This binder design run targets a ubiquitin-like domain-containing protein from Agaricomycetes; the sequence shown may be one domain of it.

Target, numbered sequentially: MSQEPEDVKPKININIQTDDGTKITVLVRRDTKFSKVFQAAEKNSGKSQARTFKFTYEGKRIQKEETPAEVDMEDGDTIDAHLGQVGGGHPW

Starting binder, a nanobody, numbered sequentially as well: QVQLQESGGGLVQAGGSLRLSCAASGNTAGINKSGWYRQAPGKERELVAGIDSGGSTVYADSVKGRFTISRDNAKNTVYLQMNSLKPEDTAVYYCAVLKLIDRRTGLDILYWGQGTQVTVSS

Here is the predicted structure of the unmutated complex.
């Protein structure tokens, strides 16, 4: 831990809780785009279809270009990850 | 996804020793920091010992000289050797690891074990 420039800036803990009861915690700077956070959550799930999750914070859909700072997230807050329709790129 | 399983806890008399183990399974690539935390009833979880990928260690002042953290990378296992145990060491001990996901942003995933009880009787 003697020299890690990214680790010098404060990170917050964000919990990501999926519908199946799985919960992971990510440590992230408040200015990190959610696209990176979403990618981490999807990769951790082991799903081959990485874009199957819908992410919400306090009931609102979070956009991948937003940051924790922009939505006023605090340390320890939770993002809900909802499993979407798998493999269905054709609504009809 | 990483699963952590602690073992080695139990009841021991003051002055005794225990060795805790934390076995990591699943997608363990990218784990670069591991540690042991403990939580006594009514208290906050505190760092006990940590070890990074380079082998550098840190210890809480209350355990220095008594506890030793080590790892066996071939087994994906981290150990906490606890010697000269005291009643104040009584707590649930948790293994934790950080897996680096993105170097540019420093984004990590934090994984916790379920905990193992250590009780030190006088």
């Amino acid at each position: 831990m003697s020299q890690e420039p990214e680790d010098v800036k404060p990170k917050i803990n964000i919990n990501i809780q999926t519908d199946d009861g799985t919960k992971i915690t990510v440590l992230v700077r408040r200015d990190t785009k959610f696209s990176k956070v979403f990618q981490a959550a999807e990769k951790n799930s082991g799903k081959s279809q990485a874009r199957t999750f819908k992410f919400t914070y306090e009931g609102k859909r979070i956009q991948k270009e937003e940051t924790p700072a922009e939505v006023d997230m605090e340390d320890g807050d939770t993002i809900d990850a909802h499993l979407g329709q798998v493999g269905g790129g054709h609504p009809w | 996804q990483v699963q952590l399983q602690e073992s080695g806890g139990g009841l021991v008399q003051a002055g005794g020793s225990l060795r805790l183990s934390c076995a990591a399974s699943g997608n363990t690539a990218g784990i670069n920091k591991s540690g042991w935390y403990r939580q006594a009833p009514g208290k906050e979880r505190e760092l006990v010992a940590g070890i990074d990928s380079g082998g550098s260690t840190v210890y809480a002042d209350s355990v220095k000289g008594r506890f030793t953290i080590s790892r066996d990378n071939a087994k994906n296992t981290v150990y906490l050797q606890m010697n000269s145990l005291k009643p104040e060491d009584t707590a649930v001990y948790y293994c934790a690891v950080l897996k680096l996901i993105d170097r540019r942003t420093g984004l990590d995933i934090l994984y916790w074990g379920q905990g193992t009880q250590v009780t030190v009787s006088s």

None of the binders here has been made or tested in a laboratory: the structures are computed, and every effect on binding is a prediction.

### Residues 35, 109 and 111

The first mutant carries G35Y/I109L/Y111H. Gly35 sits in the binder's CDR1 and has no steady contact with the target. The other two residues are in CDR3, the long loop that often dominates nanobody binding. Ile109 packs against the target's Asn44, and Tyr111 both packs on Asn44 and hydrogen-bonds to it.

Would G35Y/I109L/Y111H disrupt binding to the target?

No, it is predicted to enhance binding, so all three mutations carry forward. The binder settles into a shifted position. Leu109 now packs on the target's Ile24, while Tyr35 and His111 make no steady contact, and Leu110 gives up its packing on Leu27. Greasy Leu109 against greasy Ile24 is a plausible gain, but the three mutations arrive together and can't be credited separately.

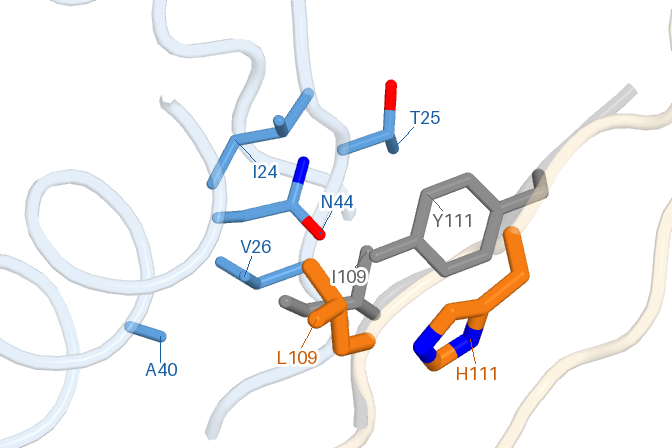
Close-up of I109L and Y111H, with the old side chains in gray, the new ones in orange, and the target's Ile24, Thr25, Val26, Ala40 and Asn44 in blue. These views use one predicted model apiece and draw its polar contacts as dashes; the text goes by what most predictions agree on, which may be fewer bonds.

### Leucine to isoleucine at 107

Leu107, in CDR3, lies among the target's Val26, Val28, Lys36 and Val37, a largely greasy patch spanning a strand and a helix. The next mutant makes one mutation, L107I, which keeps the side chain's size and oiliness but moves its branch closer to the backbone.

Would L107I tighten or loosen the grip on the target?

Tighten it, according to the prediction, and Ile107 joins the running best. It still packs on Val28, Lys36 and Val37, and trades Val26 for Thr32. The pose shifts too: Thr105 moves its packing from Thr32 to Lys36, while Asp102 loses its packing on Lys36. The altered branching may fit the patch better, though contacts are swapped more than added, so they only partly explain the gain.

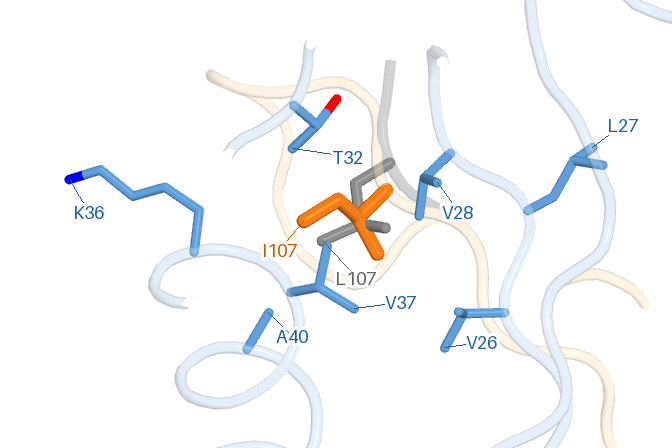
Close-up of L107I with the target's Val26, Leu27, Val28, Thr32, Lys36, Val37 and Ala40.

### Histidine at 109

Leu109 of the running best packs on the target's Ile24, a strand residue. L109H, made alone, replaces that aliphatic side chain with a polar ring.

Does L109H leave binding intact?

No, it is predicted to impair binding severely, and Leu109 stays. The model can't place this mutant on the target with confidence, so there are no new contacts to read. The likely reason is polarity: histidine is a poorer partner than leucine for a purely greasy residue such as Ile24.

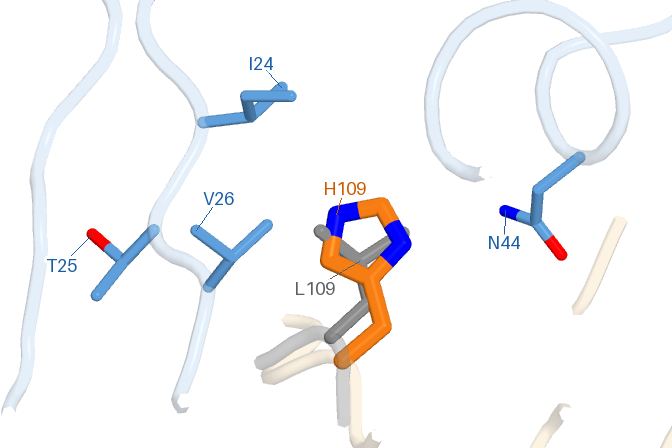
Close-up of L109H laid onto the earlier design's pose, with the target's Ile24, Thr25, Val26 and Asn44.

### Residues 101, 106 and 108

Three CDR3 mutations come together here: I101K/G106D/D108L. Ile101 packs on the target's helix at Ala40 and Asn44. Gly106 uses its backbone to hydrogen-bond to Lys11. Asp108 forms a salt bridge with that same lysine and pairs backbone to backbone with Leu27.

Would I101K/G106D/D108L disrupt binding to the target?

Yes, a large loss is predicted, and the running best is unchanged. No trustworthy placement emerges for the mutant. One likely contributor is Lys101, which brings a positive charge to a spot where a greasy side chain had lain against Ala40. The share owed to each mutation remains unknown.

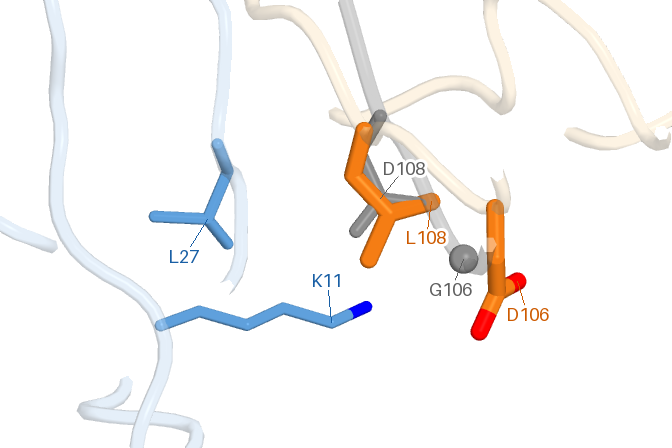
Close-up of G106D and D108L laid onto the earlier design's pose, with the target's Lys11 and Leu27.

### Residues 108 and 109

D108Y/L109V changes two neighbors. Asp108 holds Lys11 through its charge and Leu27 through its backbone, while Leu109 packs on Ile24. Tyrosine brings a large aromatic ring in place of the charge; valine stays greasy but is shorter than leucine.

Would D108Y/L109V tighten or loosen the grip on the target?

Loosen it, and by a wide margin, the model predicts. Asp108 and Leu109 are kept. The mutant's position on the target is too uncertain to show what the new side chains touch. Valine's smaller surface may cover Ile24 less well, but the pair doesn't reveal which mutation does the damage.

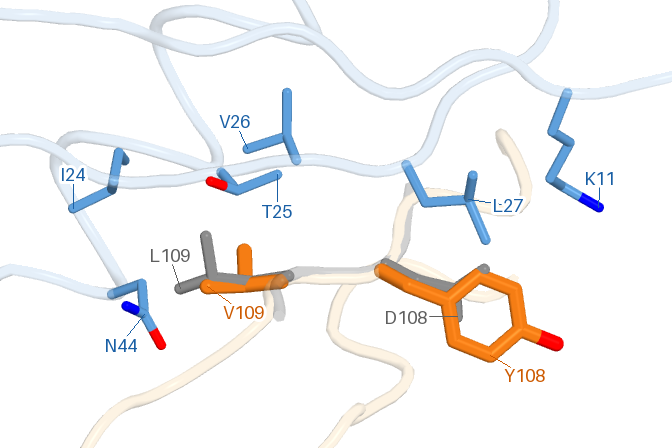
Close-up of D108Y and L109V with the target's Lys11, Ile24, Thr25, Val26, Leu27 and Asn44.

### Tyrosine at 99

Lys99 lies near the start of CDR3 and makes only marginal contact with the target's Asn44. K99Y replaces its flexible, positively charged chain with an aromatic ring.

Does K99Y leave binding intact?

No, the predicted binding is far weaker, so Lys99 remains. Tyr99 finds no steady contact of its own, and the whole pose shifts. Losing one faint touch on Asn44 hardly accounts for so large a drop; the contacts leave this result unexplained.

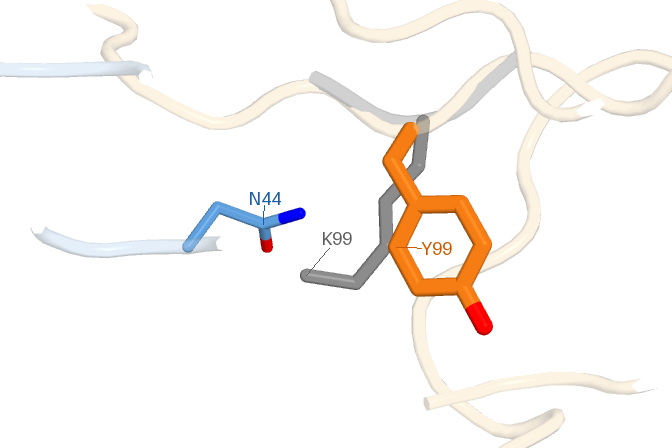
Close-up of K99Y with the target's Asn44.

### Glutamate at 102

In the running best, Asp102 only grazes the target's Ala40; the salt bridge to Lys36 seen in the starting design is absent. D102E keeps the negative charge and lengthens the side chain by one carbon.

Would D102E disrupt binding to the target?

Yes, severely, by the model's estimate, and Asp102 stays in place. The mutant gets no dependable pose, so Glu102 can't be assigned any contact. Since the charge is unchanged, the extra length is the obvious suspect, but the slight contact at Ala40 doesn't explain the size of the loss.

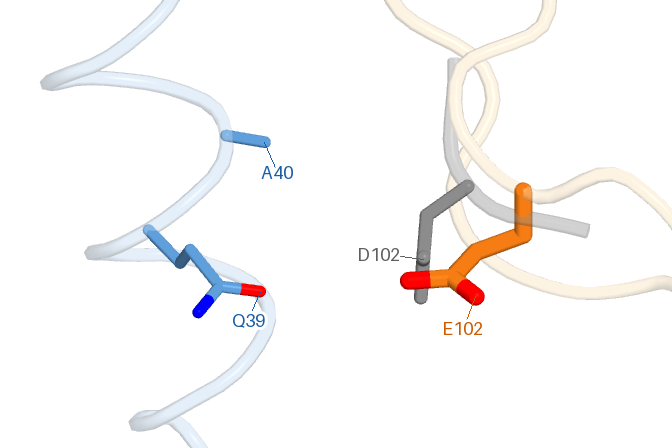
Close-up of D102E with the target's Gln39 and Ala40.

### Residues 33, 35 and 110

K33R/Y35V/L110Q spans two loops. In CDR1, Lys33 has no steady contact, while Tyr35 packs on the target's Pro5. In CDR3, Leu110 packs on Thr25 and pairs with it backbone to backbone.

Would K33R/Y35V/L110Q tighten or loosen the grip on the target?

Loosen it greatly, the computation suggests, and none of the three is adopted. The predicted complex is too uncertain to reveal replacement contacts. Gln110 probably offers Thr25 less nonpolar surface than leucine does, which may contribute. Val35 is also smaller than the tyrosine it replaces, and this mutant can't separate the effects.

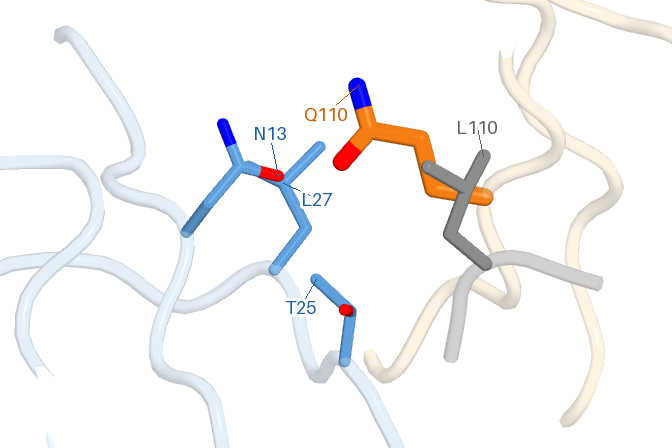
Close-up of L110Q with the target's Asn13, Thr25 and Leu27.

### Glutamate at 52

Asp52 belongs to CDR2 and has no steady contact with the target. D52E lengthens the side chain while keeping its negative charge.

Does D52E leave binding intact?

Yes, essentially untouched, as far as the prediction can tell. With no improvement to adopt, the running best keeps Asp52. Glu52 also makes no steady contact, although the pose shifts. A conservative swap at a residue that doesn't hold the target would be expected to matter little.

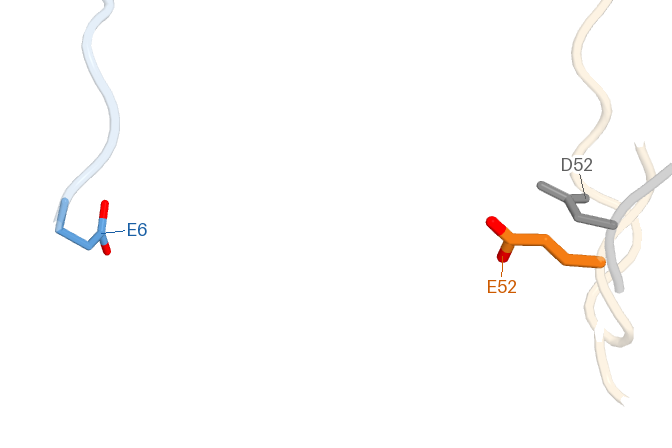
Close-up of D52E with the target's Glu6.

### Residues 101, 105 and 106

Another CDR3 triple, I101E/T105E/G106L, changes Ile101, which packs on the target's Ala40 and Asn44; Thr105, which packs on Lys36; and Gly106, whose backbone hydrogen-bonds to Lys11.

Would I101E/T105E/G106L disrupt binding to the target?

Yes, the forecast is a heavy loss, leaving the running best as it was. The model commits to no clear arrangement of the two proteins. Glu101 likely hurts by setting a charge where an oily side chain met Ala40. A glutamate at 105 might have been expected to suit positively charged Lys36, but any such benefit doesn't rescue the combination.

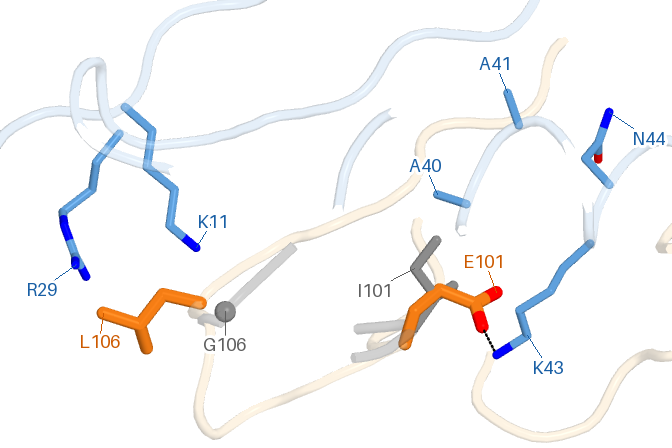
Close-up of I101E and G106L with the target's Lys11, Arg29, Ala40, Ala41, Lys43 and Asn44.

### Residues 106 and 110

G106P/L110A alters two points where the CDR3 backbone meets the target. Gly106 hydrogen-bonds to Lys11 through its backbone. Leu110 pairs with Thr25 through its backbone and also packs on it.

Would G106P/L110A tighten or loosen the grip on the target?

Loosen it, with a large predicted drop. Gly106 and Leu110 both remain. No reliable pose is available, so the fate of the two backbone contacts is unknown. Alanine's small side chain probably covers less of Thr25 than leucine's, while proline makes the loop more rigid; either or both could be responsible.

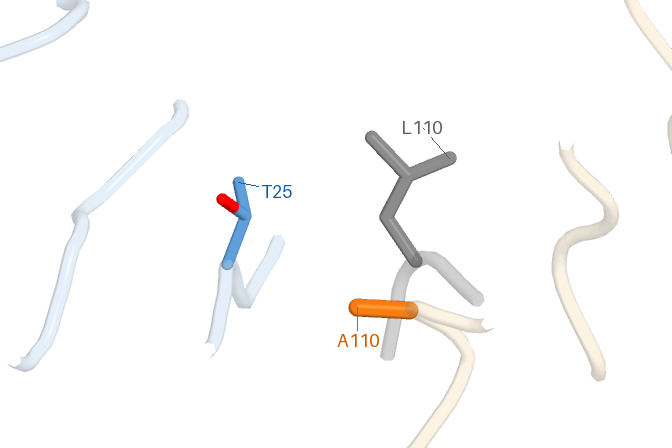
Close-up of L110A laid onto the earlier design's pose, with the target's Thr25.

### Alanine at 108

D108A tests this position alone. Asp108 forms the salt bridge with the target's Lys11, and its backbone pairs with Leu27. Alanine removes nearly all of the side chain.

Does D108A leave binding intact?

No, binding is predicted to suffer badly, and the running best keeps Asp108. The mutant's pose is too doubtful to say whether the backbone pairing survives. The likely reason is that alanine gives Lys11 neither an opposite charge nor much surface to rest against. Here one mutation accounts for the whole loss.

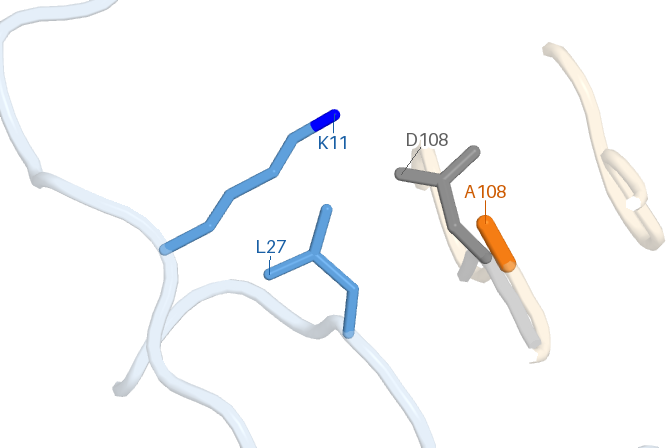
Close-up of D108A with the target's Lys11 and Leu27.

### Histidine at 101

I101H also stands alone. Ile101 lies against the target's helix, packing on Ala40 and Asn44, and histidine replaces it with a more polar ring.

Would I101H disrupt binding to the target?

Yes, and the predicted damage is large, so Ile101 stays. Again the model offers no placement worth reading for contacts. Histidine's polarity probably makes it a worse match for Ala40 than isoleucine.

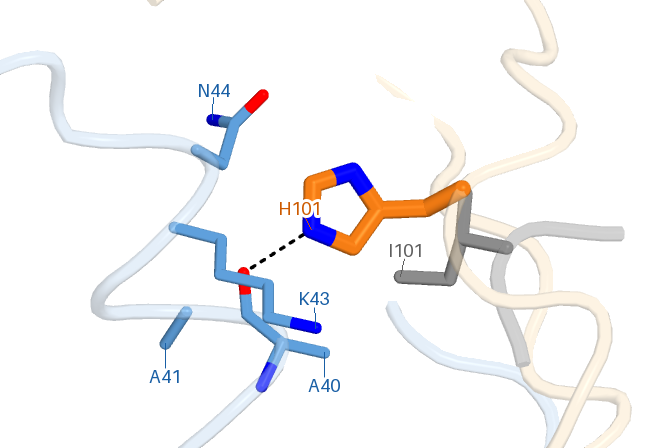
Close-up of I101H with the target's Ala40, Ala41, Lys43 and Asn44.

### Arginine at 109

Position 109 returns with L109R. Leu109 packs on the target's Ile24; arginine is longer and positively charged, with a carbon chain leading to its charged end.

Would L109R tighten or loosen the grip on the target?

Loosen it, the model expects, though less drastically than histidine does here. Leu109 holds its place. Arg109 still packs on Ile24 and even gains a hydrogen bond to Asn44, but the pose shifts and Ile107 loses its packing on Lys36. The added bond apparently doesn't repay the cost of placing a charge beside greasy Ile24.

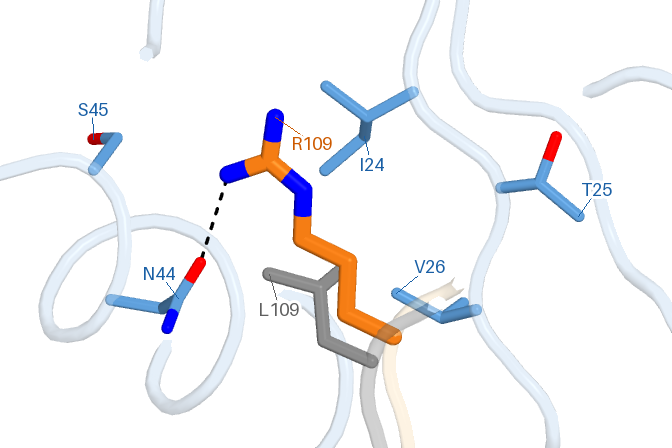
Close-up of L109R with the target's Ile24, Thr25, Val26, Asn44 and Ser45.

### Residues 105 and 107

T105K/I107F changes two residues that both touch the target's Lys36. Thr105 packs on it, while Ile107 packs on Val28, Thr32 and Val37 as well.

Does T105K/I107F leave binding intact?

No, the model foresees a severe loss, and neither mutation is kept. It finds no convincing pose for the pair. Lys105 would probably be repelled by Lys36, since both are positively charged. Phe107 is also bulkier than isoleucine, so the blame can't be assigned.

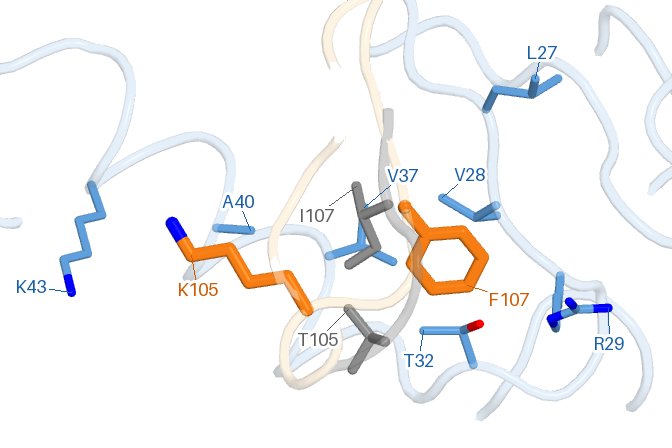
Close-up of T105K and I107F laid onto the earlier design's pose, with the target's Leu27, Val28, Arg29, Thr32, Val37, Ala40 and Lys43.

### Two aromatic rings at 108 and 110

D108F/L110Y puts aromatic side chains at two positions on the same stretch of CDR3. Asp108 has its salt bridge with Lys11 and its backbone pairing with Leu27; Leu110 packs on Thr25 and pairs with its backbone.

Would D108F/L110Y disrupt binding to the target?

No, it is predicted to enhance binding, and both mutations enter the running best. Phe108 gives up the salt bridge but packs on Lys11 and Leu27. Tyr110 packs on Asn13 and Thr25 and adds a hydrogen bond to Asn13. Both backbone pairings persist. The larger rings probably cover more of the target, enough to offset the lost charge pair, though the two mutations aren't tested apart.

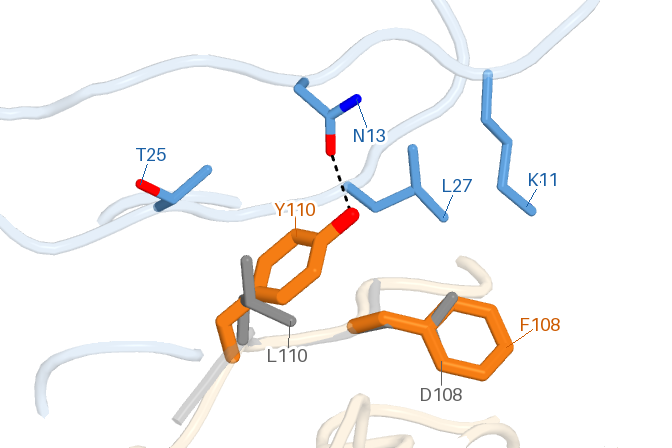
Close-up of D108F and L110Y with the target's Lys11, Asn13, Thr25 and Leu27.

### Residues 98 and 108

L98Q/F108Y touches two residues that meet the target's Leu27. Leu98 packs on it; Phe108 packs on it and on Lys11, with a backbone pairing to Leu27 besides. Tyrosine differs from phenylalanine only by a hydroxyl group.

Would L98Q/F108Y tighten or loosen the grip on the target?

Loosen it substantially, by prediction, so Leu98 and Phe108 stay. The mutant's pose can't be trusted for new contacts. Gln98 likely weakens the greasy match with Leu27, but whether the added hydroxyl at 108 also matters is left open.

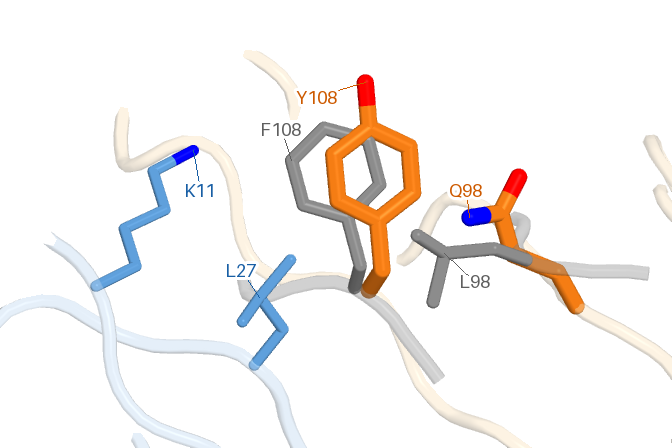
Close-up of L98Q and F108Y with the target's Lys11 and Leu27.

### Residues 101 and 107

I101K/I107R puts positive charges at two greasy positions. Ile101 packs on the target's Ala40 and Asn44. Ile107 now packs on Val28, Thr32, Lys36, Val37 and Ala40.

Does I101K/I107R leave binding intact?

No, a steep loss is predicted, and both isoleucines remain. No firm pose supports a reading of the new side chains. Charges are probably a poor fit for this mostly nonpolar surface, and Arg107 would also sit near positively charged Lys36.

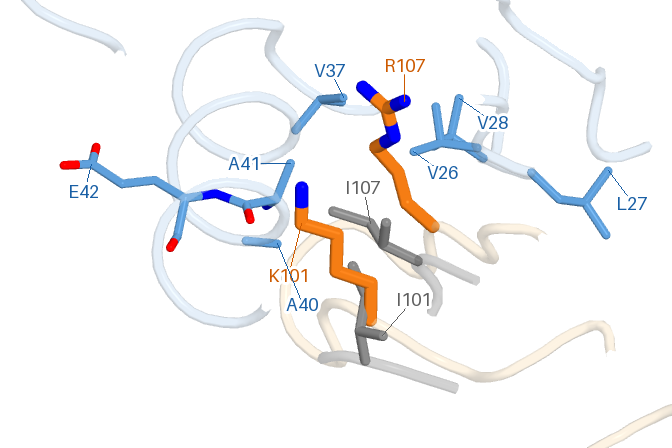
Close-up of I101K and I107R laid onto the earlier design's pose, with the target's Val26, Leu27, Val28, Val37, Ala40, Ala41 and Glu42.

### Residues 98, 105 and 108

L98N/T105V/F108V alters three CDR3 contacts: Leu98 on the target's Leu27, Thr105 on Lys36, and Phe108 on Lys11 and Leu27.

Would L98N/T105V/F108V disrupt binding to the target?

Yes, the model predicts a major loss, and the running best stands. The mutant has no well-defined pose. Polar Asn98 and the smaller Val108 would both be expected to cover Leu27 less well, but their effects can't be separated from each other or from that of Val105.

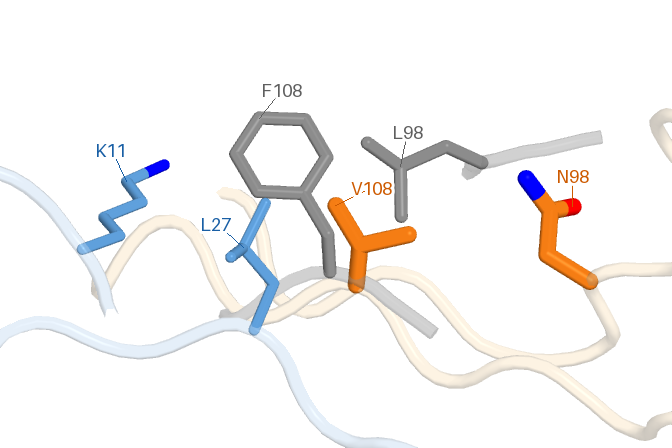
Close-up of L98N and F108V with the target's Lys11 and Leu27.

### The best design

The overall best is the mutant that introduced Phe108 and Tyr110, which also carries Tyr35, Ile107, Leu109 and His111. Its predicted binding is far better than the starting design's, and its modelled interface is confident.

Final binder: QVQLQESGGGLVQAGGSLRLSCAASGNTAGINKSYWYRQAPGKERELVAGIDSGGSTVYADSVKGRFTISRDNAKNTVYLQMNSLKPEDTAVYYCAVLKLIDRRTGIFLYHWGQGTQVTVSS

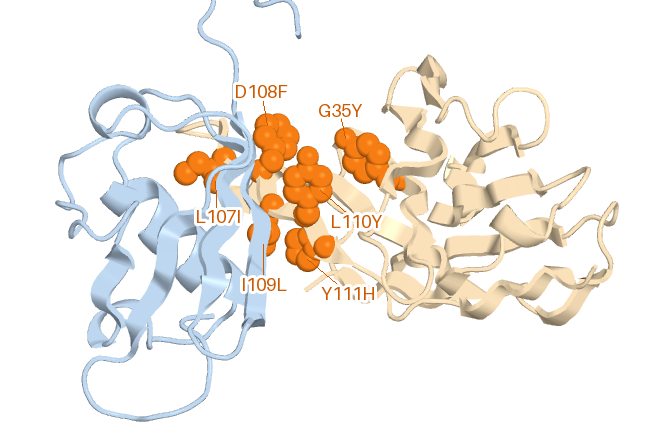
The whole final complex, with the target in pale blue, the binder in pale orange, and the side chains that differ from the start as orange spheres.

### What this target wants from a binder

The predictions favor a CDR3 that lays a mostly greasy surface across the target's strands and neighboring helix. Aliphatic side chains suit 101, 107 and 109: isoleucine at the first two, leucine at the third. Histidine is costly by itself at 101 and 109, and arginine by itself at 109. Leucine also looks right at 98, though its polar replacements are tried only alongside other mutations.

At 108, the side chain needs something to offer Lys11. Aspartate does it with charge and phenylalanine with surface, while alanine alone fails. Tyrosine, leucine and valine appear only in losing combinations, so a ring or greasy bulk is no guarantee. Tyrosine at 110 reaches Asn13 and Thr25, but its benefit is known only together with Phe108.

Gly106 is best left alone, since its backbone contacts Lys11 and every mutant that replaces it fares badly, always with other changes present. Thr105 calls for similar caution. Lys99 and Asp102 also merit keeping: their single mutations are predicted to be costly, for reasons the contacts don't show. Asp52, away from the steady contacts, tolerates glutamate.

Above all, the predictions advise against putting charged or polar side chains into the greasy contacts, or trimming the side chains that cover Lys11, Thr25 and Leu27.